Engineer: The target is the intein N-terminal splicing region from Flavobacterium: MKTKITFLLLMIVSVTLYSFKQQTSPVLTLTNIKTNKSIKVCEKYNPDKIEALLGKAITLDKEILEKGEAPVFTFNYDGLVMEMQNDQMKLLTITNKKWKLNKFTIGVNVEDIAAVHEKHDAKFVRDRRFKVKNSKAVIFAQTDSEQKVTKLGVVF

The starting antibody Fv, numbered sequentially along each chain, is: VH: EVQLVESGGSVVQPGRALRLSCAASGITLSTGYSYWVRQAPGKGLEWLGYISGKDGDIYYADSVKGRFTISRDNSKNTLYLQMNSLRIEDTAVYYCAKVIIDDDGEYYGKEVWGQGTTVTVSS VL: QSVLTQPRSVSGSPGQSVTISCTGTSSRGGLWNYASWYQQHPGKAPKFMIYDDDLRASGVPDRFSGSKSGNTASLIISGLQAEDEADYYCSSDTPRLRMVFGGGTQLTVL

Backbone model:
């Protein structure tokens, strides 16, 4: 049995699954895997509502970075950092398996993300980046030497 | 041979505007990241902003947001920095830099820098 | 102040090793992504040396190496040579796709 035939068959299946997934909405949902609490990160939220939706943060920091700008709120959780400004998410980063973004979490093969999302320009060899359809948000995924995701996030 | 050449640096009075150009040869600006960095006399490097090659997404340093504009003309393979409301503290050598991507669109650890163009803001 | 803190100067003798540190100093941490290192001789453009924390750019000698532990990146220069006398800058990208440089370190080879 030739390894090339098995590899080609896996590639065909991956392409089929990729086409199916591109028909779905590009909604980004952050989920706490243990509690099933979730937020749709592309939507607006009053910062006061985040802890009611997602649970109490370890810390919540408020900072004005530039004179005349709205404050930046930073929510720190175990394995998750989120930053908001003007009731919008600006950044989120997950670093452990307690959280998933859509169906992706730490430890997945980065090619699983590439099968669903179009490639975005990158600056680092070990930091893969992806587009979000109908959004200017950018997914970023840092990887280990086996292409397993070690950090996953979104810049809005 | 990949080369970046900055131009447009001059001596100008405070409050004036100036546009810098960065002409690329041997590589297209349509992929990867391109960015501007400045260095005031005797000081360190200060990043001013990026433009993403393919999609043209632009990010600015807080120090220049609202005053400086980065743009690109792909037909001329040239990156621009429009500087408005110039201040004495904008006096610096201005560099452009380009992250190089291989033919497959993957980054492999190469950046090219121009030699810089000097802007002096004085009354 | 830069969000990436470097010592102002370091020195070493020919043939010795030196280490230049780069530490994030803001509440947001300066090293959200991989660190890069640049060498700059007087009157010259910066030269790209190290990327992705520990990978050497094309044409950079093996005696230059990088590492990162926690929020501190290090550039290690072994077998110091006179031409290594230069300014060295660390940089990193924040997850908001903003780039930051450290304040720079002047290396003197005595």
């Amino acid at each position: 049995m030739k390894t090339k035939i098995t590899f080609l068959l896996l590639m065909i299946v991956s392409v089929t699954l990729y086409s199916f997934k591109q028909q779905t909405s590009p909604v980004l949902t952050l989920t706490n895997i243990k509690t099933n609490k979730s937020i749709k990160v592309c939507e607006k939220y009053n910062p006061d509502k985040i802890e009611a939706l997602l649970g109490k943060a370890i810390t919540l920091d408020k900072e004005i970075l530039e004179k005349g700008e709205a404050p930046v709120f930073t929510f720190n959780y175990d394995g998750l950092v989120m930053e908001m400004q003007n009731d919008q998410m600006k950044l989120l980063t997950i670093t452990n398996k307690k959280w998933k973004l859509n169906k992706f979490t730490i430890g997945v093969n980065v090619e699983d993300i590439a099968a669903v999302h179009e490639k975005h320009d990158a600056k680092f060899v070990r930091d893969r980046r992806f587009k979000v359809k109908n959004s200017k948000a950018v997914i970023f995924a840092q990887t280990d030497s086996e292409q397993k995701v070690t950090k996953l996030g979104v810049v809005f | 041979e990949v080369q970046l050449v900055e131009s447009g640096g001059s001596v100008v009075q405070p409050g004036r505007a100036l546009r810098l150009s960065c002409a690329a040869s041997g590589i297209t600006l349509s992929t990867g990241y391109s960015y501007w960095v400045r260095q005031a006399p005797g000081k360190g490097l200060e990043w001013l902003g990026y433009i993403s090659g393919k999609d043209g997404d632009i990010y600015y340093a807080d120090s220049v947001k609202g005053r400086f504009t980065i743009s690109r003309d792909n037909s001329k393979n040239t990156l621009y920095l429009q500087m408005n409301s110039l201040r004495i503290e904008d006096t610096a050598v201005y560099y452009c830099a380009k992250v190089i991507i291989d033919d497959d669109g993957e980054y492999y650890g190469k950046e090219v820098w121009g030699q810089g163009t000097t802007v002096t803001v004085s009354s | 102040q830069s969000v990436l803190t470097q010592p102002r100067s370091v020195s070493g003798s020919p043939g010795q090793s030196v280490t230049i540190s780069c530490t994030g100093t803001s509440s947001r941490g300066g090293l959200w992504n991989y660190a890069s290192w640049y060498q700059q001789h007087p009157g010259k453009a910066p030269k790209f040396m190290i990327y992705d924390d520990d990978l050497r750019a094309s044409g950079v000698p093996d005696r230059f190496s990088g590492s990162k532990s926690g929020n501190t990146a290090s550039l290690i220069i072994s077998g110091l040579q006179a031409e290594d006398e230069a300014d060295y800058y660390c940089s990193s990208d924040t997850p908001r796709l903003r780039m930051v440089f450290g304040g720079g370190t002047q290396l003197t080879v005595l």

Analyst: All structures and binding effects here come from computation rather than measurement.

Engineer: The first step is light-chain L55F, in CDR-L2, where the leucine only grazes target R126. Does it undermine what the starting design already does well?

Analyst: No, it is predicted to build on it. The phenylalanine rests against target V125 and R126, probably because its broader ring reaches surface that leucine cannot. This becomes the running best.

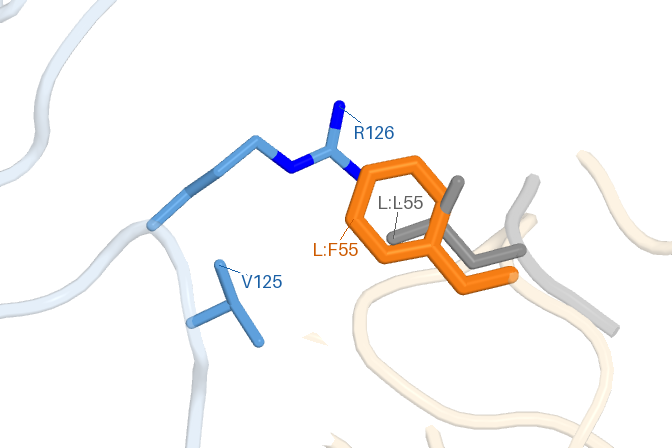
Light-chain L55F beside target V125 and R126, with the old side chain gray, the new one orange and target residues blue. The close-ups each come from a single predicted structure, whose polar contacts are dashed; some don't hold up in repeat predictions, and the text doesn't count them.

Engineer: Next, heavy-chain Y33R comes with light-chain F55Y. Y33, in CDR-H1, lies against target D121, A122 and K123, hydrogen bonding to R129 and the D121 backbone. F55 touches target V125 and R126. Predict the consequence for engagement.

Analyst: Probably far weaker engagement, so both are dropped. No reliable pose emerges. Arginine might be repelled by target K123 and R129, but this step cannot separate the two substitutions.

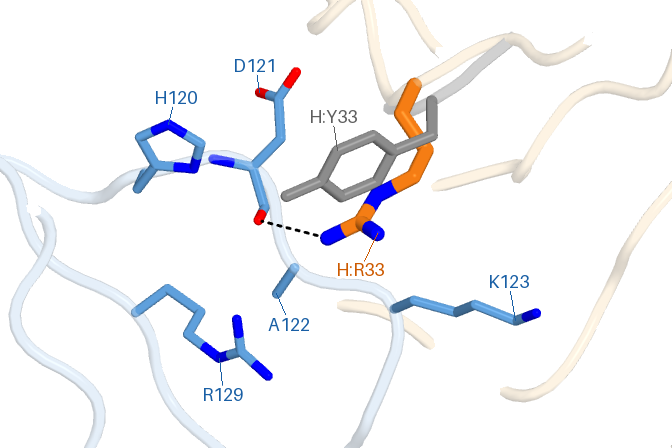
Heavy-chain Y33R with target H120, D121, A122, K123 and R129.

Engineer: Light-chain Y34, in CDR-L1, contacts target F124, R126, D127 and Q142, while light-chain D54, in CDR-L2, forms a salt bridge with R126. Is the Y34H plus D54H variant a stronger binder?

Analyst: No, it is predicted to be much weaker, and its placement is uncertain. Shrinking the ring and removing the negative charge could each hurt. Neither is kept.

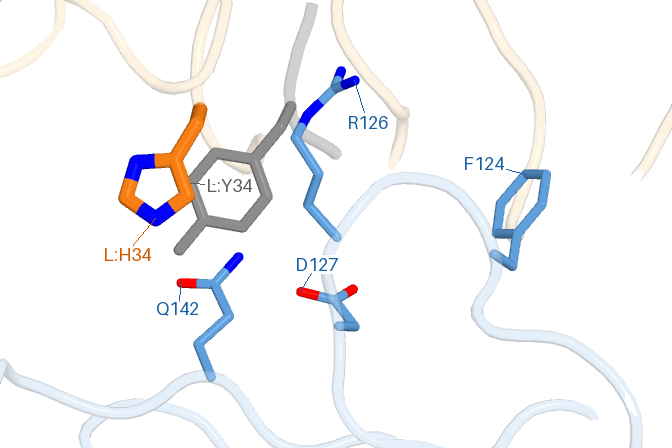
Light-chain Y34H with target F124, R126, D127 and Q142.

Engineer: What about heavy-chain Y33K alone, replacing the tyrosine that meets target D121 through K123 and R129? Worth it?

Analyst: Probably not; binding is predicted to fall sharply, again without a trustworthy pose. This position is therefore sensitive by itself. A flexible, positive side chain seems a poor replacement for the ring, even with acidic target D121 nearby. Tyrosine stays.

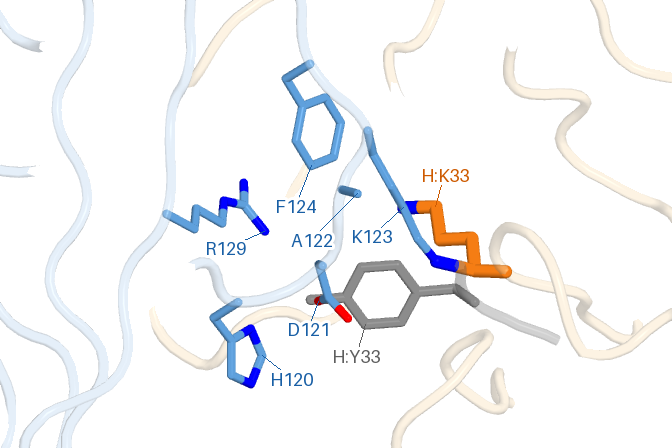
Heavy-chain Y33K with target H120 through F124 and R129.

Engineer: Light-chain D93, in CDR-L3, forms salt bridges with target K123 and R129 and touches F124. Does D93Y leave binding unchanged?

Analyst: No, predicted binding goes far down. The tyrosine contacts target F124 and V125, but the pose shifts, and heavy-chain G32 and Y33 lose their hydrogen bonds to target D121. The site likely needs a compact acid to balance its positive charges, so D93 remains.

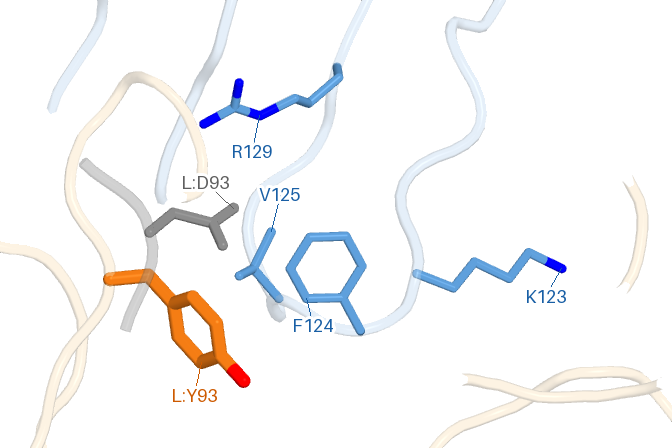
Light-chain D93Y with target K123, F124, V125 and R129.

Engineer: Heavy-chain I101, in CDR-H3, just brushes target D121 and A122. Does I101P undermine the running best?

Analyst: Yes, severely in the prediction, and it is discarded. Proline makes no lasting target contact. Some contacts appear elsewhere, but heavy-chain Y107 comes away from target K123 and F124. Proline's constrained backbone may reshape the loop.

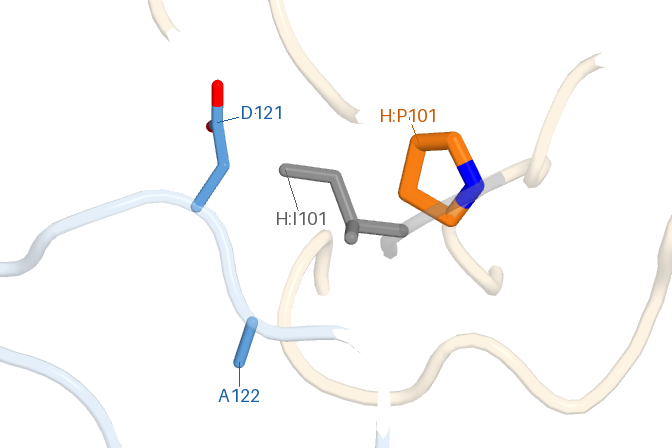
Heavy-chain I101P with target D121 and A122.

Engineer: Heavy-chain D55, in CDR-H2, hydrogen bonds to target H120 and makes a salt bridge with K131. What should D55E do to engagement?

Analyst: Probably little, so the running best stands. Glutamate keeps the bridge to target K131, but loses the H120 bond and approaches the like-charged D121. Either acid appears tolerable, with nothing gained from extra length.

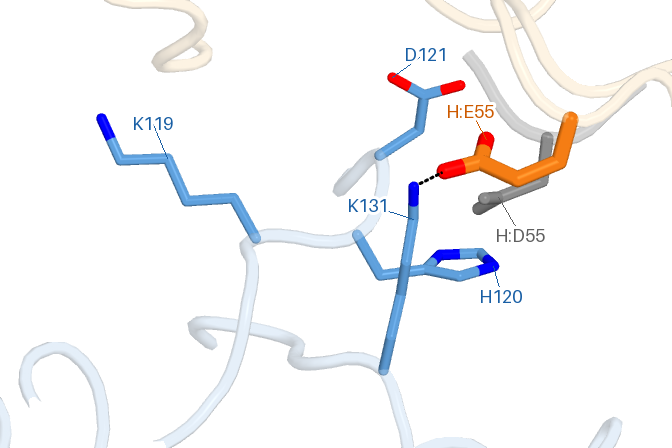
Heavy-chain D55E with target K119, H120, D121 and K131.

Engineer: Back to heavy-chain Y33 and its contacts with target D121 through K123 and R129. Is Y33T a stronger binder?

Analyst: No, it is predicted to be far weaker and is set aside. Threonine holds no stable contact, and neighboring heavy-chain G32 loses its backbone hydrogen bond to target D121. Since an uncharged replacement also fares badly, the common problem is probably losing the large aromatic side chain.

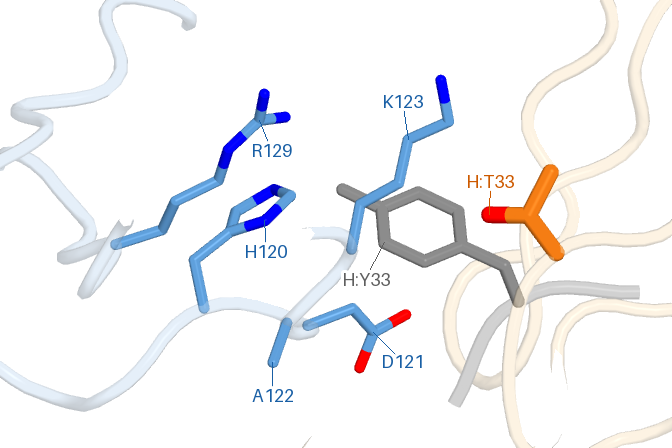
Heavy-chain Y33T with target H120, D121, A122, K123 and R129.

Engineer: Light-chain R96, in CDR-L3, hydrogen bonds to target Q85 and leans against K90 in the running best. Is R96Y worth it?

Analyst: Probably, yes. A gain in binding is predicted, and it joins F55 in the running best. Tyrosine hydrogen bonds to target E83 and lies against both K90 and L91. Its ring likely suits their hydrocarbon portions while removing a positive charge beside the lysine.

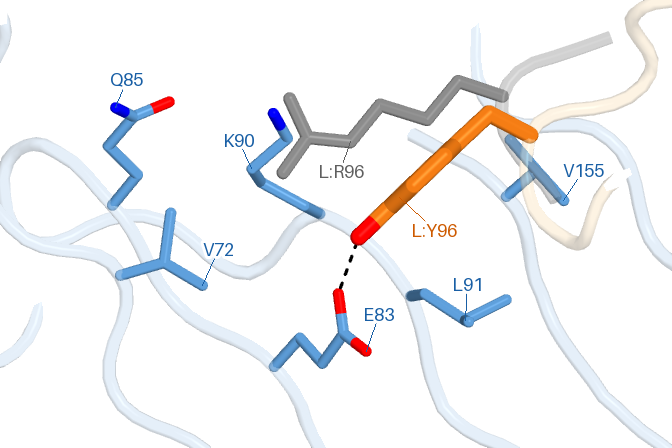
Light-chain R96Y with target V72, E83, Q85, K90, L91 and V155.

Engineer: Heavy-chain V99, in CDR-H3, sits against target K123. Does V99E leave binding unchanged?

Analyst: No, modelled binding drops steeply, so valine stays. Glutamate hardly reaches target A122 and K123 and forms no salt bridge, while light-chain D93 loses its own with K123. The added charge may disrupt an existing pairing where nonpolar contact serves better.

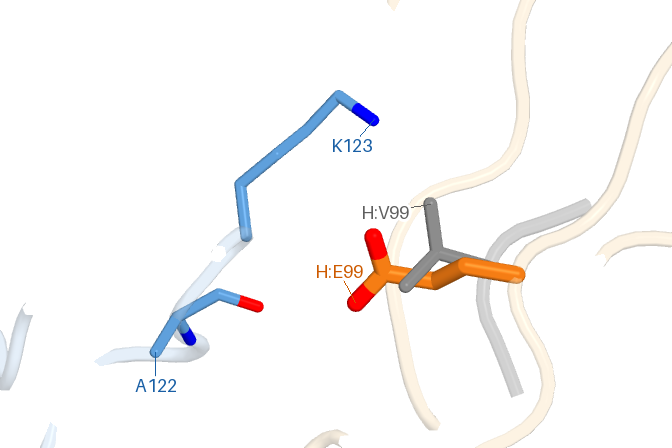
Heavy-chain V99E with target A122 and K123.

Engineer: Light-chain D52, in CDR-L2, touches target F124 and V125, hydrogen bonds to the V125 and R126 backbone, and forms a salt bridge with R126. Does D52N undermine the running best?

Analyst: Yes, it is predicted to undermine it badly, leaving no dependable pose. Asparagine is similar in size, but loses the charge and swaps an accepting oxygen for a donating group. That probably spoils the fit to the target's backbone and arginine. D52 is retained.

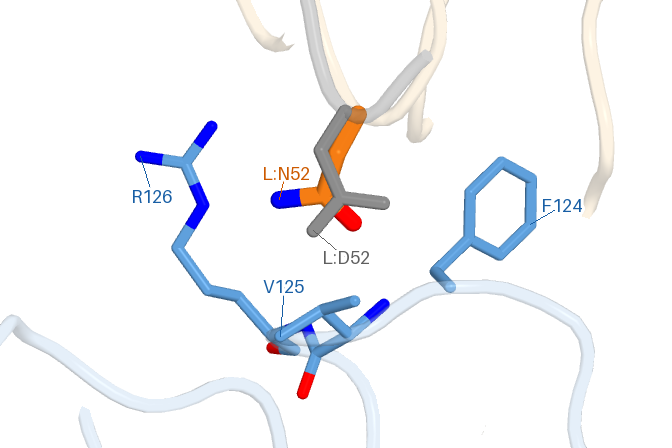
Light-chain D52N, overlaid on the earlier design's pose, with target F124, V125 and R126.

Engineer: Now heavy-chain D57S, in CDR-H2, comes with heavy-chain I101N. D57 only skims target H120, and I101 likewise D121. Predict the consequence for engagement.

Analyst: Probably stronger engagement, and both enter the running best. S57 has no persistent contact, while N101 hydrogen bonds to the target A122 backbone. Heavy-chain S52 and K54 gain hydrogen bonds to target D121 and the K119 backbone respectively, although heavy-chain D55 loses its bridge to target K131. A better polar fit along this loop may explain the gain, but neither substitution can be credited alone.

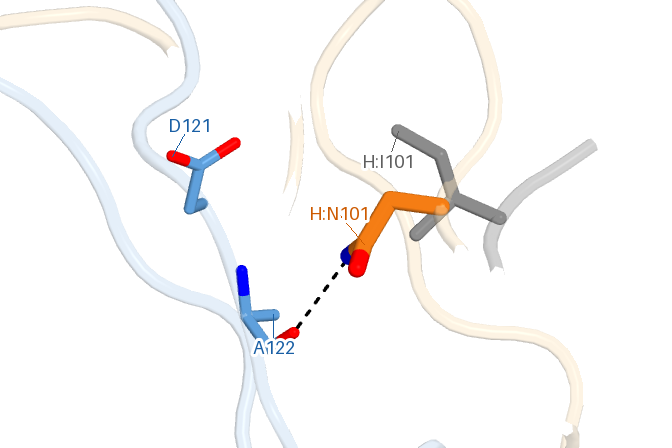
Heavy-chain I101N with target D121 and A122.

Engineer: Heavy-chain N101 now bonds to the backbone of target A122. Is N101W a stronger binder?

Analyst: No, it is predicted to be weaker, so asparagine stays. Tryptophan keeps a hydrogen bond there and adds contact with A122. However, heavy-chain G105 loses its backbone bond to that residue, and heavy-chain Y50 separates from target K123. The bulk may displace its neighbors.

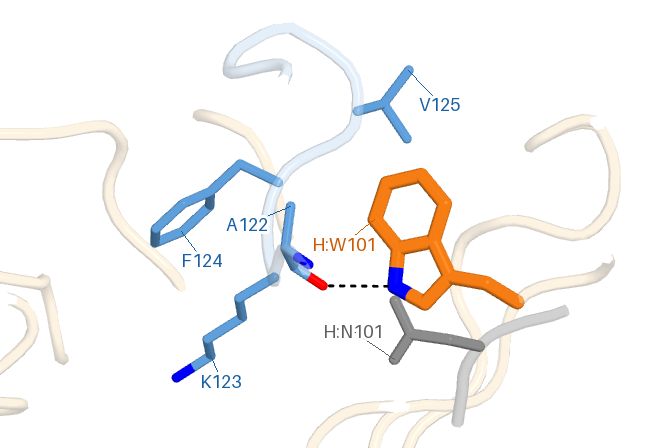
Heavy-chain N101W with target A122, K123, F124 and V125.

Engineer: Heavy-chain Y107, in CDR-H3, spans target A122 through V125. Light-chain Y96 bonds to target E83 and touches K90 and L91. Is Y107K with Y96T worth it?

Analyst: Probably not; a large fall in binding is predicted, and neither is kept. The pose moves, K107 finds no steady partner, and T96 meets target V155 instead. Losing either ring could be responsible.

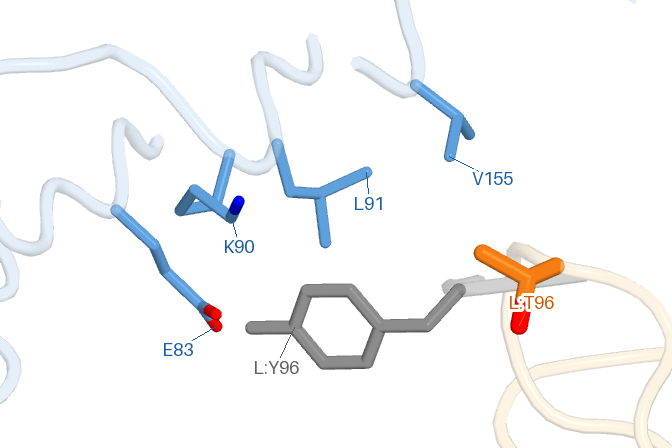
Light-chain Y96T with target E83, K90, L91 and V155.

Engineer: Which design is best overall?

Analyst: The one carrying light-chain L55F and R96Y with heavy-chain D57S and I101N. It is predicted to bind far better than the start, with a confidently modelled interface: VH: EVQLVESGGSVVQPGRALRLSCAASGITLSTGYSYWVRQAPGKGLEWLGYISGKDGSIYYADSVKGRFTISRDNSKNTLYLQMNSLRIEDTAVYYCAKVINDDDGEYYGKEVWGQGTTVTVSS VL: QSVLTQPRSVSGSPGQSVTISCTGTSSRGGLWNYASWYQQHPGKAPKFMIYDDDFRASGVPDRFSGSKSGNTASLIISGLQAEDEADYYCSSDTPYLRMVFGGGTQLTVL

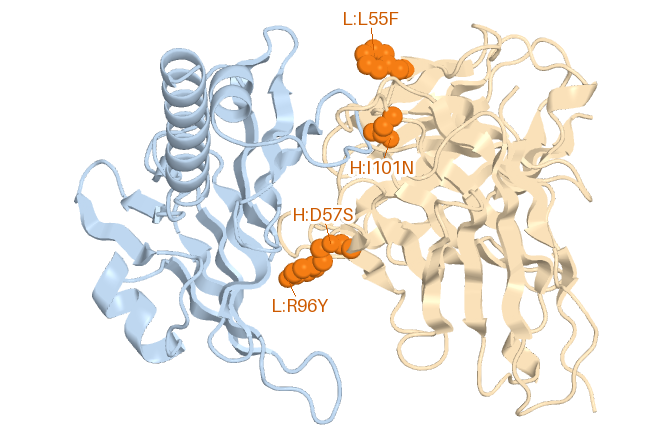
The whole final complex, with the target pale blue, the binder pale orange and side chains that differ from the start as orange spheres.

Engineer: What does this target want from a binder?

Analyst: The predictions favor a close fit along the target loop from D121 to R126. Single substitutions support an aromatic at heavy-chain 33, a nonpolar valine at heavy-chain 99, and aspartates at light-chain 52 and 93, facing the target's R126 backbone and K123 respectively. They also favor phenylalanine at light-chain 55 against target R126, and tyrosine at light-chain 96 beside target E83, K90 and L91.

Heavy-chain Y107 and light-chain Y34 make broad contacts around target F124, and a small polar residue appears to suit heavy-chain 101, though the evidence for these rests on paired substitutions. Heavy-chain 55 accepts either acid. The predictions argue against proline or great bulk at heavy-chain 101, neutralizing the light-chain acids at 52 and 93, and placing a charge at heavy-chain 33 or 99 merely because an opposite one lies nearby.